A nanobody against an acylphosphatase, edit by edit

The starting design was a 126-residue nanobody that sat along a strand and a neighbouring helix of its target, an acylphosphatase from Methylococcaceae. Every structure and change in binding described here was predicted, not measured.

The target sequence: MNTIHIIVSGRVQGVYFRAHTKKQAIKQGITGFVSNKKDGSVEIVACANQQSLDSFVSWCNKGPLLAKVSNVLVNDHSITESFTQFEIR

The starting nanobody: EVQLLESGGGLVQAGDSLRLSCAASGRTFSDYSMGWFRQAPGKEREFVAAISPNGNILYYADSVKGRFTISRDNAKNTVYLQMNSLKPEDTAIYYCAALRGSSIYSMTNRDAYQYWGQGTQVTVSS

Numbering is sequential along each chain, with no antibody scheme. In CDR2, Asn56 and Leu58 paired backbone to backbone with the target's strand at Val72 and Val74. Binder Ile57 rested on target Val57 and Asn61, while binder Tyr59 lay over target Val74 and Asn75 and hydrogen-bonded to Asp76. Framework Tyr60 met target Leu73 and Asn75. CDR3 covered the target's helix, with Ser103 hydrogen-bonded to Asp54, Ile104 against Asp54 and Val57, and Tyr105 against Gln50.

Trial 1, I104T, was predicted to impair binding severely. The isoleucine had leaned on target Asp54 and Val57, and with the smaller, more polar threonine the nanobody could not be placed reliably. That suggested a need for hydrophobic bulk here.

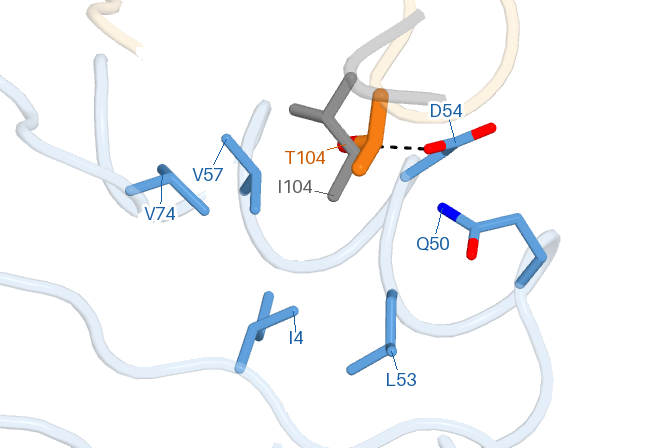
I104T, with the old side chain gray, the new one orange, and target residues including Asp54, Val57 and Val74 blue. Dashes in these pictures mark polar contacts in a single prediction; only those that persist from model to model count as bonds in the text.

In trial 2, T108K, the modelled interaction got stronger. The threonine in CDR3 had made no lasting contact, whereas the long, positively charged lysine formed a salt bridge with target Asp76. Binder Tyr105 also gained a backbone hydrogen bond to target Asp54. This became the working design.

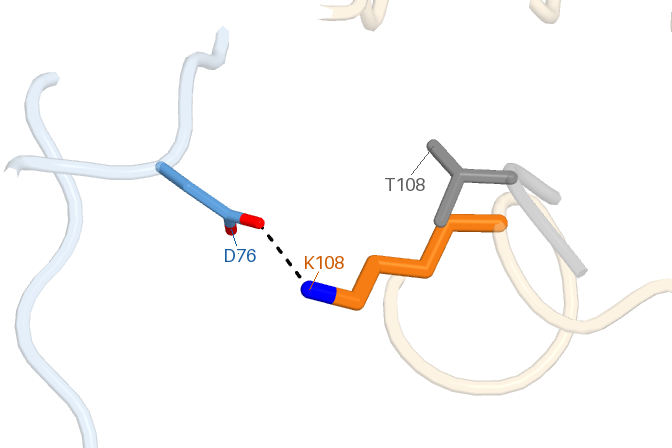
T108K beside target Asp76.

Trial 3, G55V/N56H, came out far behind in the prediction. In CDR2, Val55 only grazed target Asn71, as glycine had. His56 kept the backbone pairing, reached target Asn61 and Ser70, and hydrogen-bonded to the former. These added contacts did not explain the loss, though the loop may have needed glycine's flexibility.

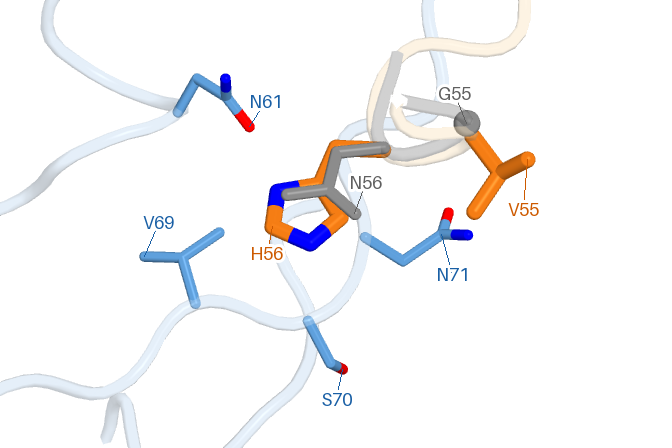
G55V/N56H with target Asn61, Val69, Ser70 and Asn71.

Trial 4, Y105F, left predicted binding about the same. Without its hydroxyl, the ring touched target Asn2, Leu53 and Asp54 as well as Gln50, but the backbone hydrogen bond to Asp54 disappeared. Gain and loss may have cancelled, and the working design kept tyrosine.

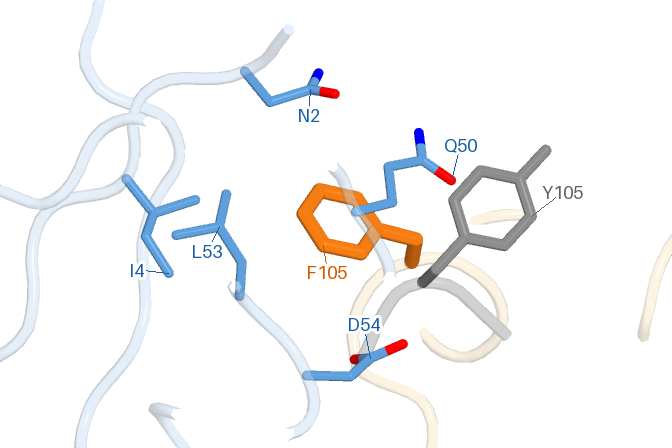
Y105F among target Asn2, Gln50, Leu53 and Asp54.

Y59E, in trial 5, was predicted to diminish binding greatly. The tyrosine had covered target Val74, Asn75 and Asp76 and hydrogen-bonded to that aspartate. Glutamate gave no dependable arrangement of the complex, plausibly because it removed the ring and brought a negative charge close to another.

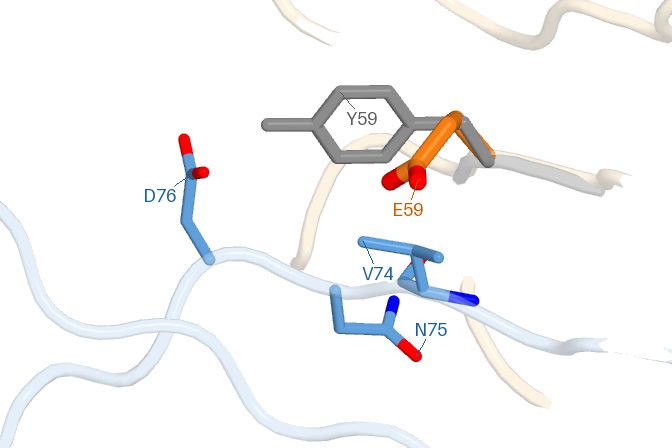
Y59E laid onto the earlier design's pose, beside target Val74, Asn75 and Asp76.

Trial 6, L58M/I104L, was predicted to boost binding. The flexible Met58 preserved the strand pairing and added contact with target Asn71. Leu104 kept its backbone bond to target Asp54, while its side chain now lay against Val57 and Val74. Binder Ser103 lost its hydrogen bond. Neither edit could be credited alone, and both entered the working design.

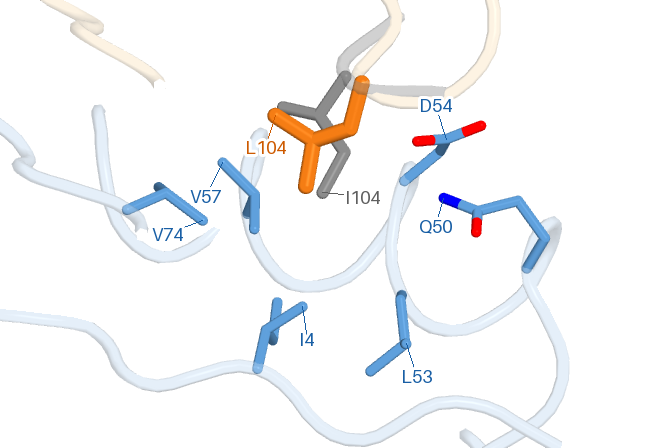
I104L near target Asp54, Val57 and Val74.

With S103L in trial 7, the modelled interaction got much weaker. Both serine and leucine rested against target Asp54, so the contacts offered little explanation. Perhaps the larger side chain fitted poorly in this version of the loop.

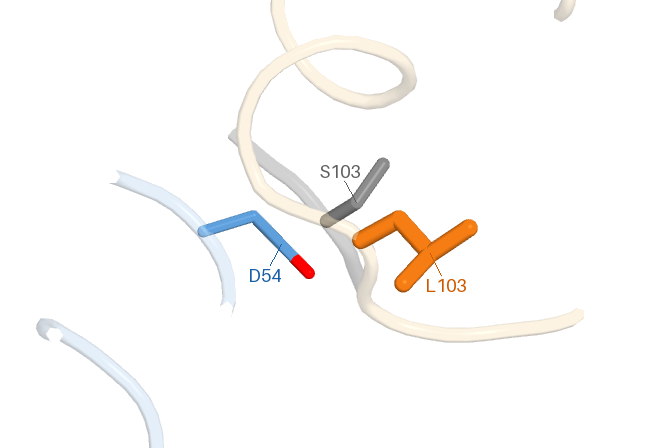
S103L next to target Asp54.

Trial 8, M58Y/L104I, was predicted to impair binding sharply. Tyr58 added contact with target Leu73, Ile104 exchanged target Val74 for Leu53 and Asp54, and binder Ser103 recovered its hydrogen bond. Losing the Val74 contact or fitting a rigid ring beside the strand might have mattered, but the contacts gave no clear cause.

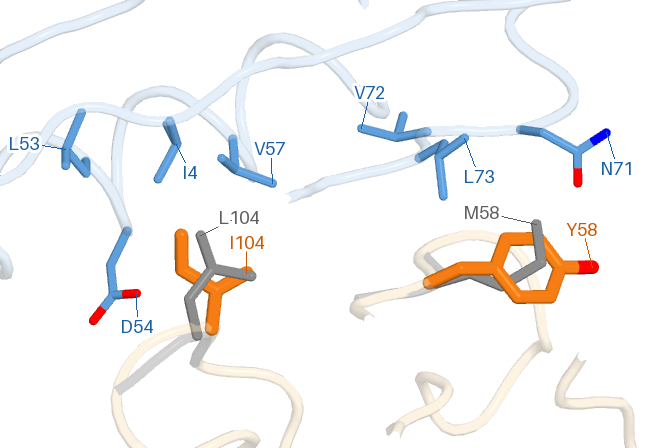
M58Y/L104I with target Leu53, Asp54, Val57, Asn71 and Leu73.

Trial 9, S103L/L104I/Y105F/D111N, came out ahead in the prediction. Leu103 stayed against target Asp54, and Ile104 kept target Val57 but let go of Val74. Phe105 spread across target Asn2, Gln50, Leu53 and Asp54, this time retaining the backbone hydrogen bond. Binder position 111 had no persistent contact before or after losing its charge. All four edits joined the working design. Since S103L alone had fared badly and Y105F alone had been neutral, these CDR3 residues seemed to depend on their neighbours.

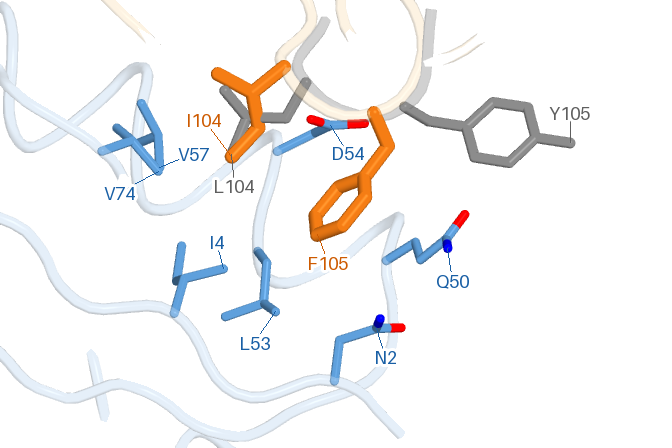
L104I/Y105F among target Asn2, Gln50, Leu53, Asp54 and Val57.

In trial 10, I104T was predicted to diminish binding steeply. Threonine held the backbone bond to target Asp54 but lost the contact with Val57. Together with trial 1, this implied that the hydrophobic side chain mattered in its own right.

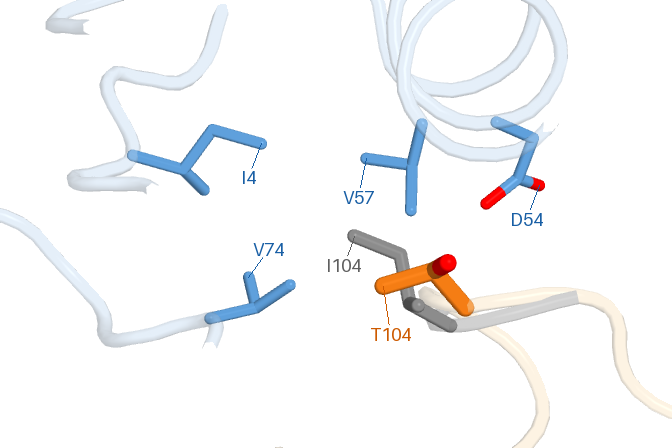
I104T with target Ile4, Asp54, Val57 and Val74.

For trial 11, M58L/F105Y, the modelled interaction became far weaker. Leu58 stayed paired with the strand but touched target Leu73 instead of Asn71. Tyr105 kept its backbone bond, yet its ring met only target Gln50. Either change could have been responsible.

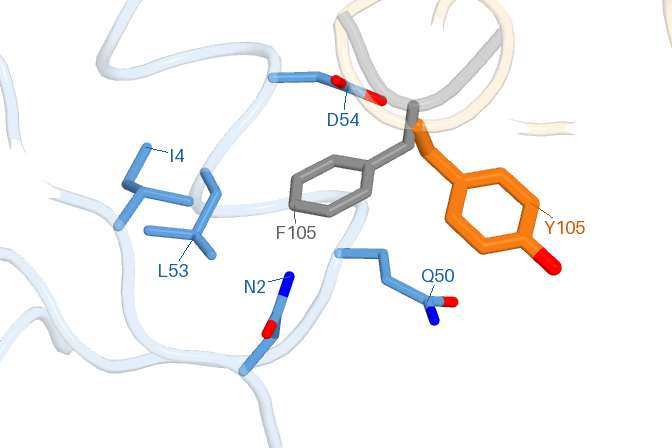
F105Y near target Asn2, Gln50, Leu53 and Asp54.

Trial 12 made F105Y alone and fell far behind in the prediction. The ring still touched target Asn2, Gln50 and Leu53 but came off Asp54, although the backbone bond survived. Binder Ile104 shifted from target Val57 to Asp54 and Val74. In this loop, making room for a hydroxyl apparently disturbed the neighbouring fit.

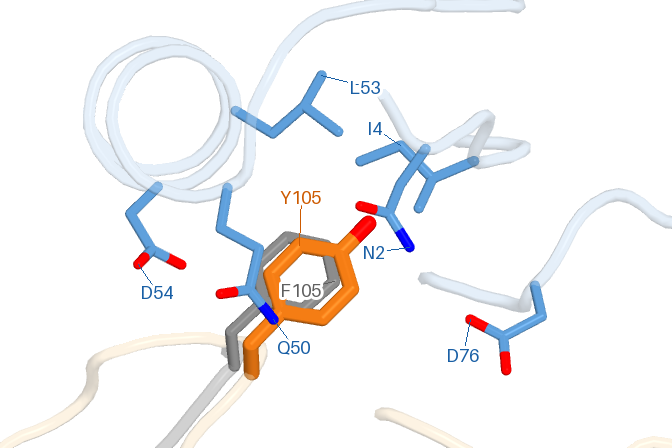
F105Y with target Asn2, Gln50, Leu53, Asp54 and Asp76.

Trial 13, L103G, was predicted to impair binding. Glycine scarcely reached target Asp54, where leucine had rested, and binder Phe105 lost its backbone bond to that residue. A side chain at 103 may have helped hold the loop in shape.

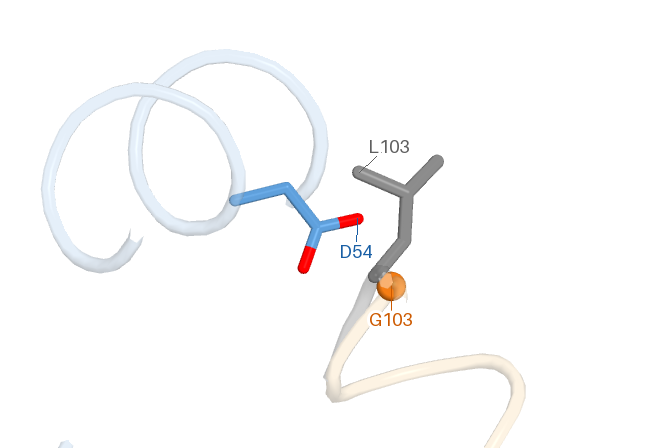
L103G beside target Asp54.

L103G/I104Y/F105Y/M107P, in trial 14, made the modelled interaction much weaker. Gly103 lost steady contact, and bulky Tyr104 merely brushed target Asp54, giving up Val57 and the backbone bond. Tyr105 met target Ile4, Gln50 and Asp54, while binder position 107 remained uninvolved. In CDR2, Ile57 gained target Val72, but Tyr59 lost target Asn75 and Asp76, suggesting that the disturbance had spread across the interface.

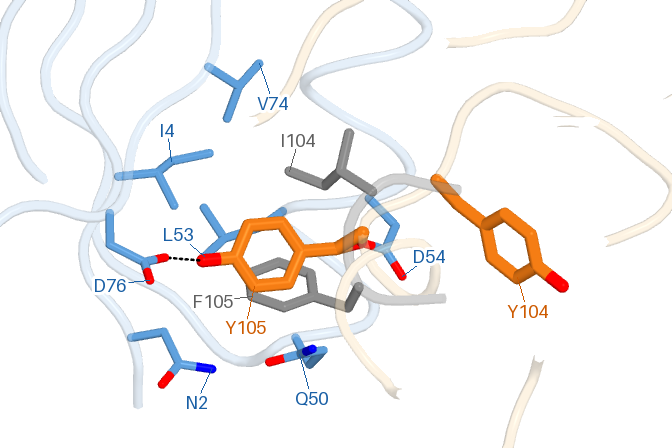
I104Y/F105Y among target Ile4, Gln50, Asp54 and Val74.

Trial 15, G55I/I57L/Y59W/F105R, was predicted to diminish binding drastically. No trustworthy placement emerged, so there were no new contacts to interpret. The edits had replaced the binder's Ile57, Tyr59 and Phe105 together, probably upsetting the fit on both helix and strand.

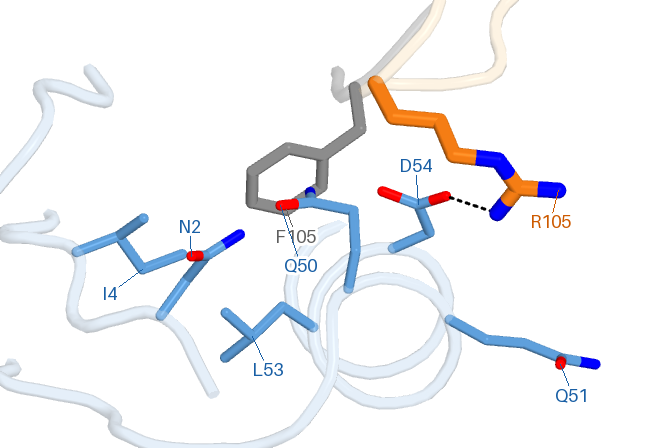
F105R with target Asn2, Gln50, Gln51, Leu53 and Asp54.

Trial 16, M58L/L103S/F105Y/K108P, came out a long way behind in the prediction. Ser103 made a hydrogen bond to target Asp54, but Tyr105 lost its hold on that residue, and Leu58 gave up target Asn71. Uncharged Pro108 could not form the salt bridge to target Asp76. These losses could not be weighed separately.

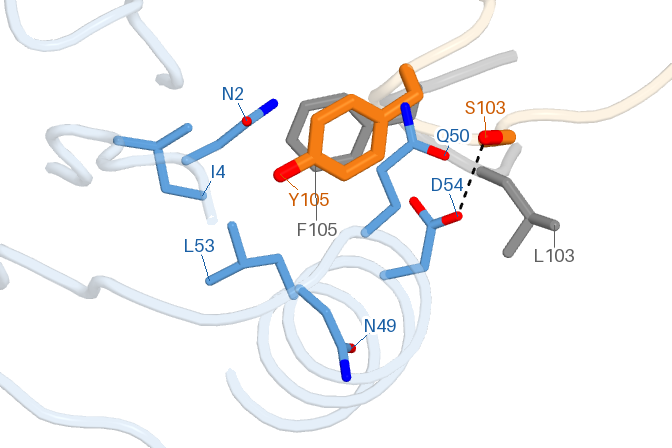
L103S/F105Y near target Asn2, Gln50, Leu53 and Asp54.

In trial 17, L103I/F105Y, the modelled interaction weakened greatly. Ile103, which branches closer to the backbone than leucine, only skimmed target Asp54. The ring of Tyr105 touched just target Gln50. Given trial 12, the tyrosine alone might have accounted for the result.

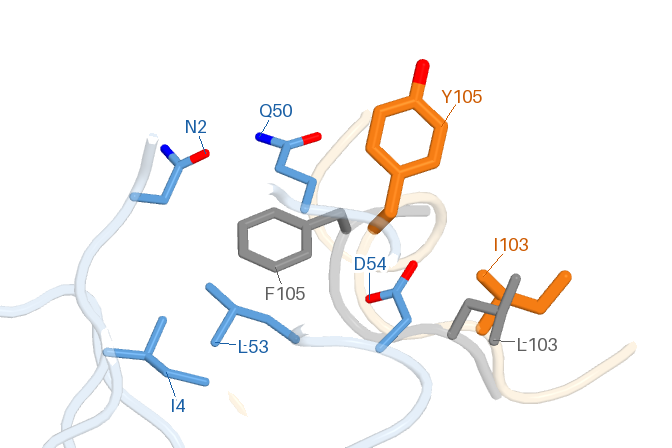
L103I/F105Y beside target Gln50, Leu53 and Asp54.

Trial 18, N54G/L99R/L103G/K108P, was predicted to impair binding heavily. Binder positions 54 and 99 had no stable contact either way. Gly103 hardly met target Asp54, and Pro108 abolished the salt bridge. Binder Phe105 reached target Ile4, but both it and framework Tyr60 lost backbone bonds, to target Asp54 and Val74 respectively, consistent with loosening on helix and strand alike.

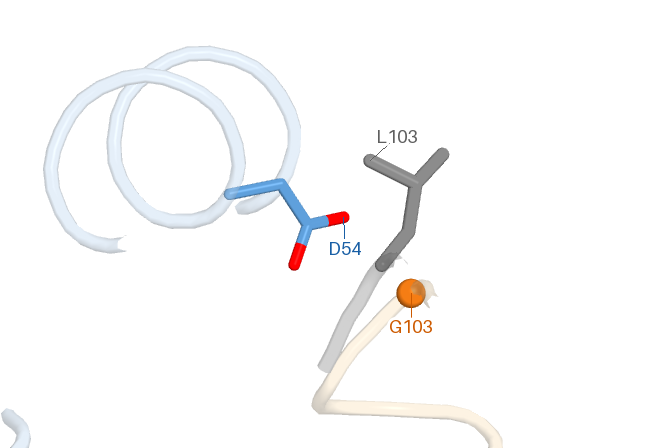
L103G and target Asp54.

Trial 19, F105Y/R110K, came out far behind in the prediction. Binder position 110 stayed positive and without regular contact. Tyr105 kept its backbone bond, but its ring again retreated to target Gln50, making it the likelier cause.

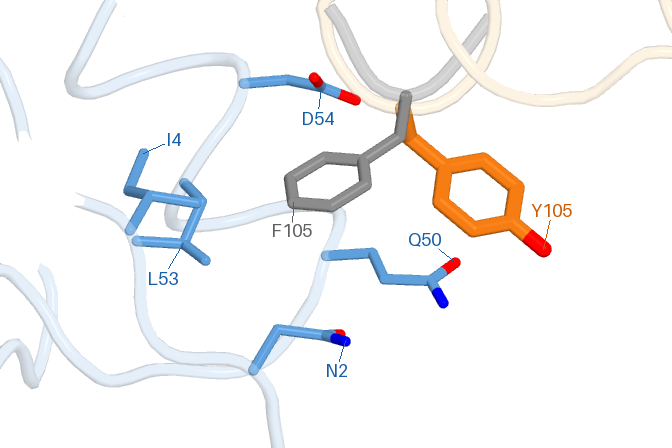
F105Y among target Asn2, Ile4, Gln50, Leu53 and Asp54.

The best design overall came from trial 9 and differed from the start by L58M/S103L/Y105F/T108K/D111N, with position 104 back at isoleucine. Its interface was confidently modelled, and its predicted binding was far stronger than the starting nanobody's.

Its sequence: EVQLLESGGGLVQAGDSLRLSCAASGRTFSDYSMGWFRQAPGKEREFVAAISPNGNIMYYADSVKGRFTISRDNAKNTVYLQMNSLKPEDTAIYYCAALRGSLIFSMKNRNAYQYWGQGTQVTVSS

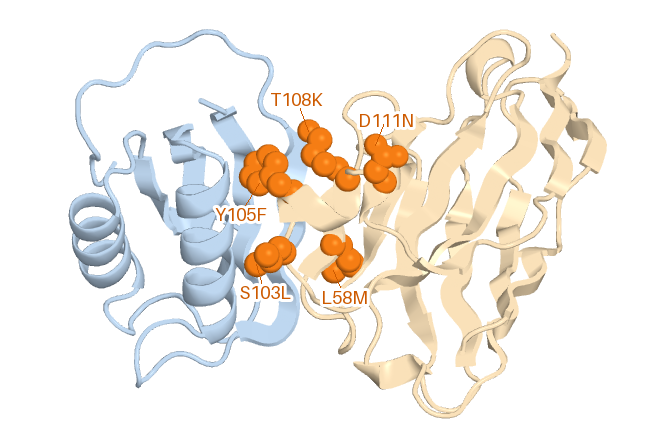
The whole final complex, with the target pale blue, the binder pale orange, and side chains that differ from the start as orange spheres.

So what did this target want? Along its strand, the predictions favoured backbone pairing through binder Asn56, Met58 and Tyr60, with Ile57 resting on the helix. They favoured meeting target Asp76 with an aromatic hydrogen-bond donor, Tyr59, and a positive charge, Lys108. On the helix, they favoured isoleucine or leucine at binder position 104 against target Val57. Beside it, the best loop carried Leu103 and a plain phenyl ring at 105, a combination whose value depended on the surrounding residues.

The predictions argued against glutamate at binder position 59, threonine at 104 and, in that loop, glycine at 103 or tyrosine at 105. Replacing Gly55 or putting proline at 108 also fared poorly, though these were tried only alongside other edits. Extra contacts alone were no guarantee of stronger predicted binding.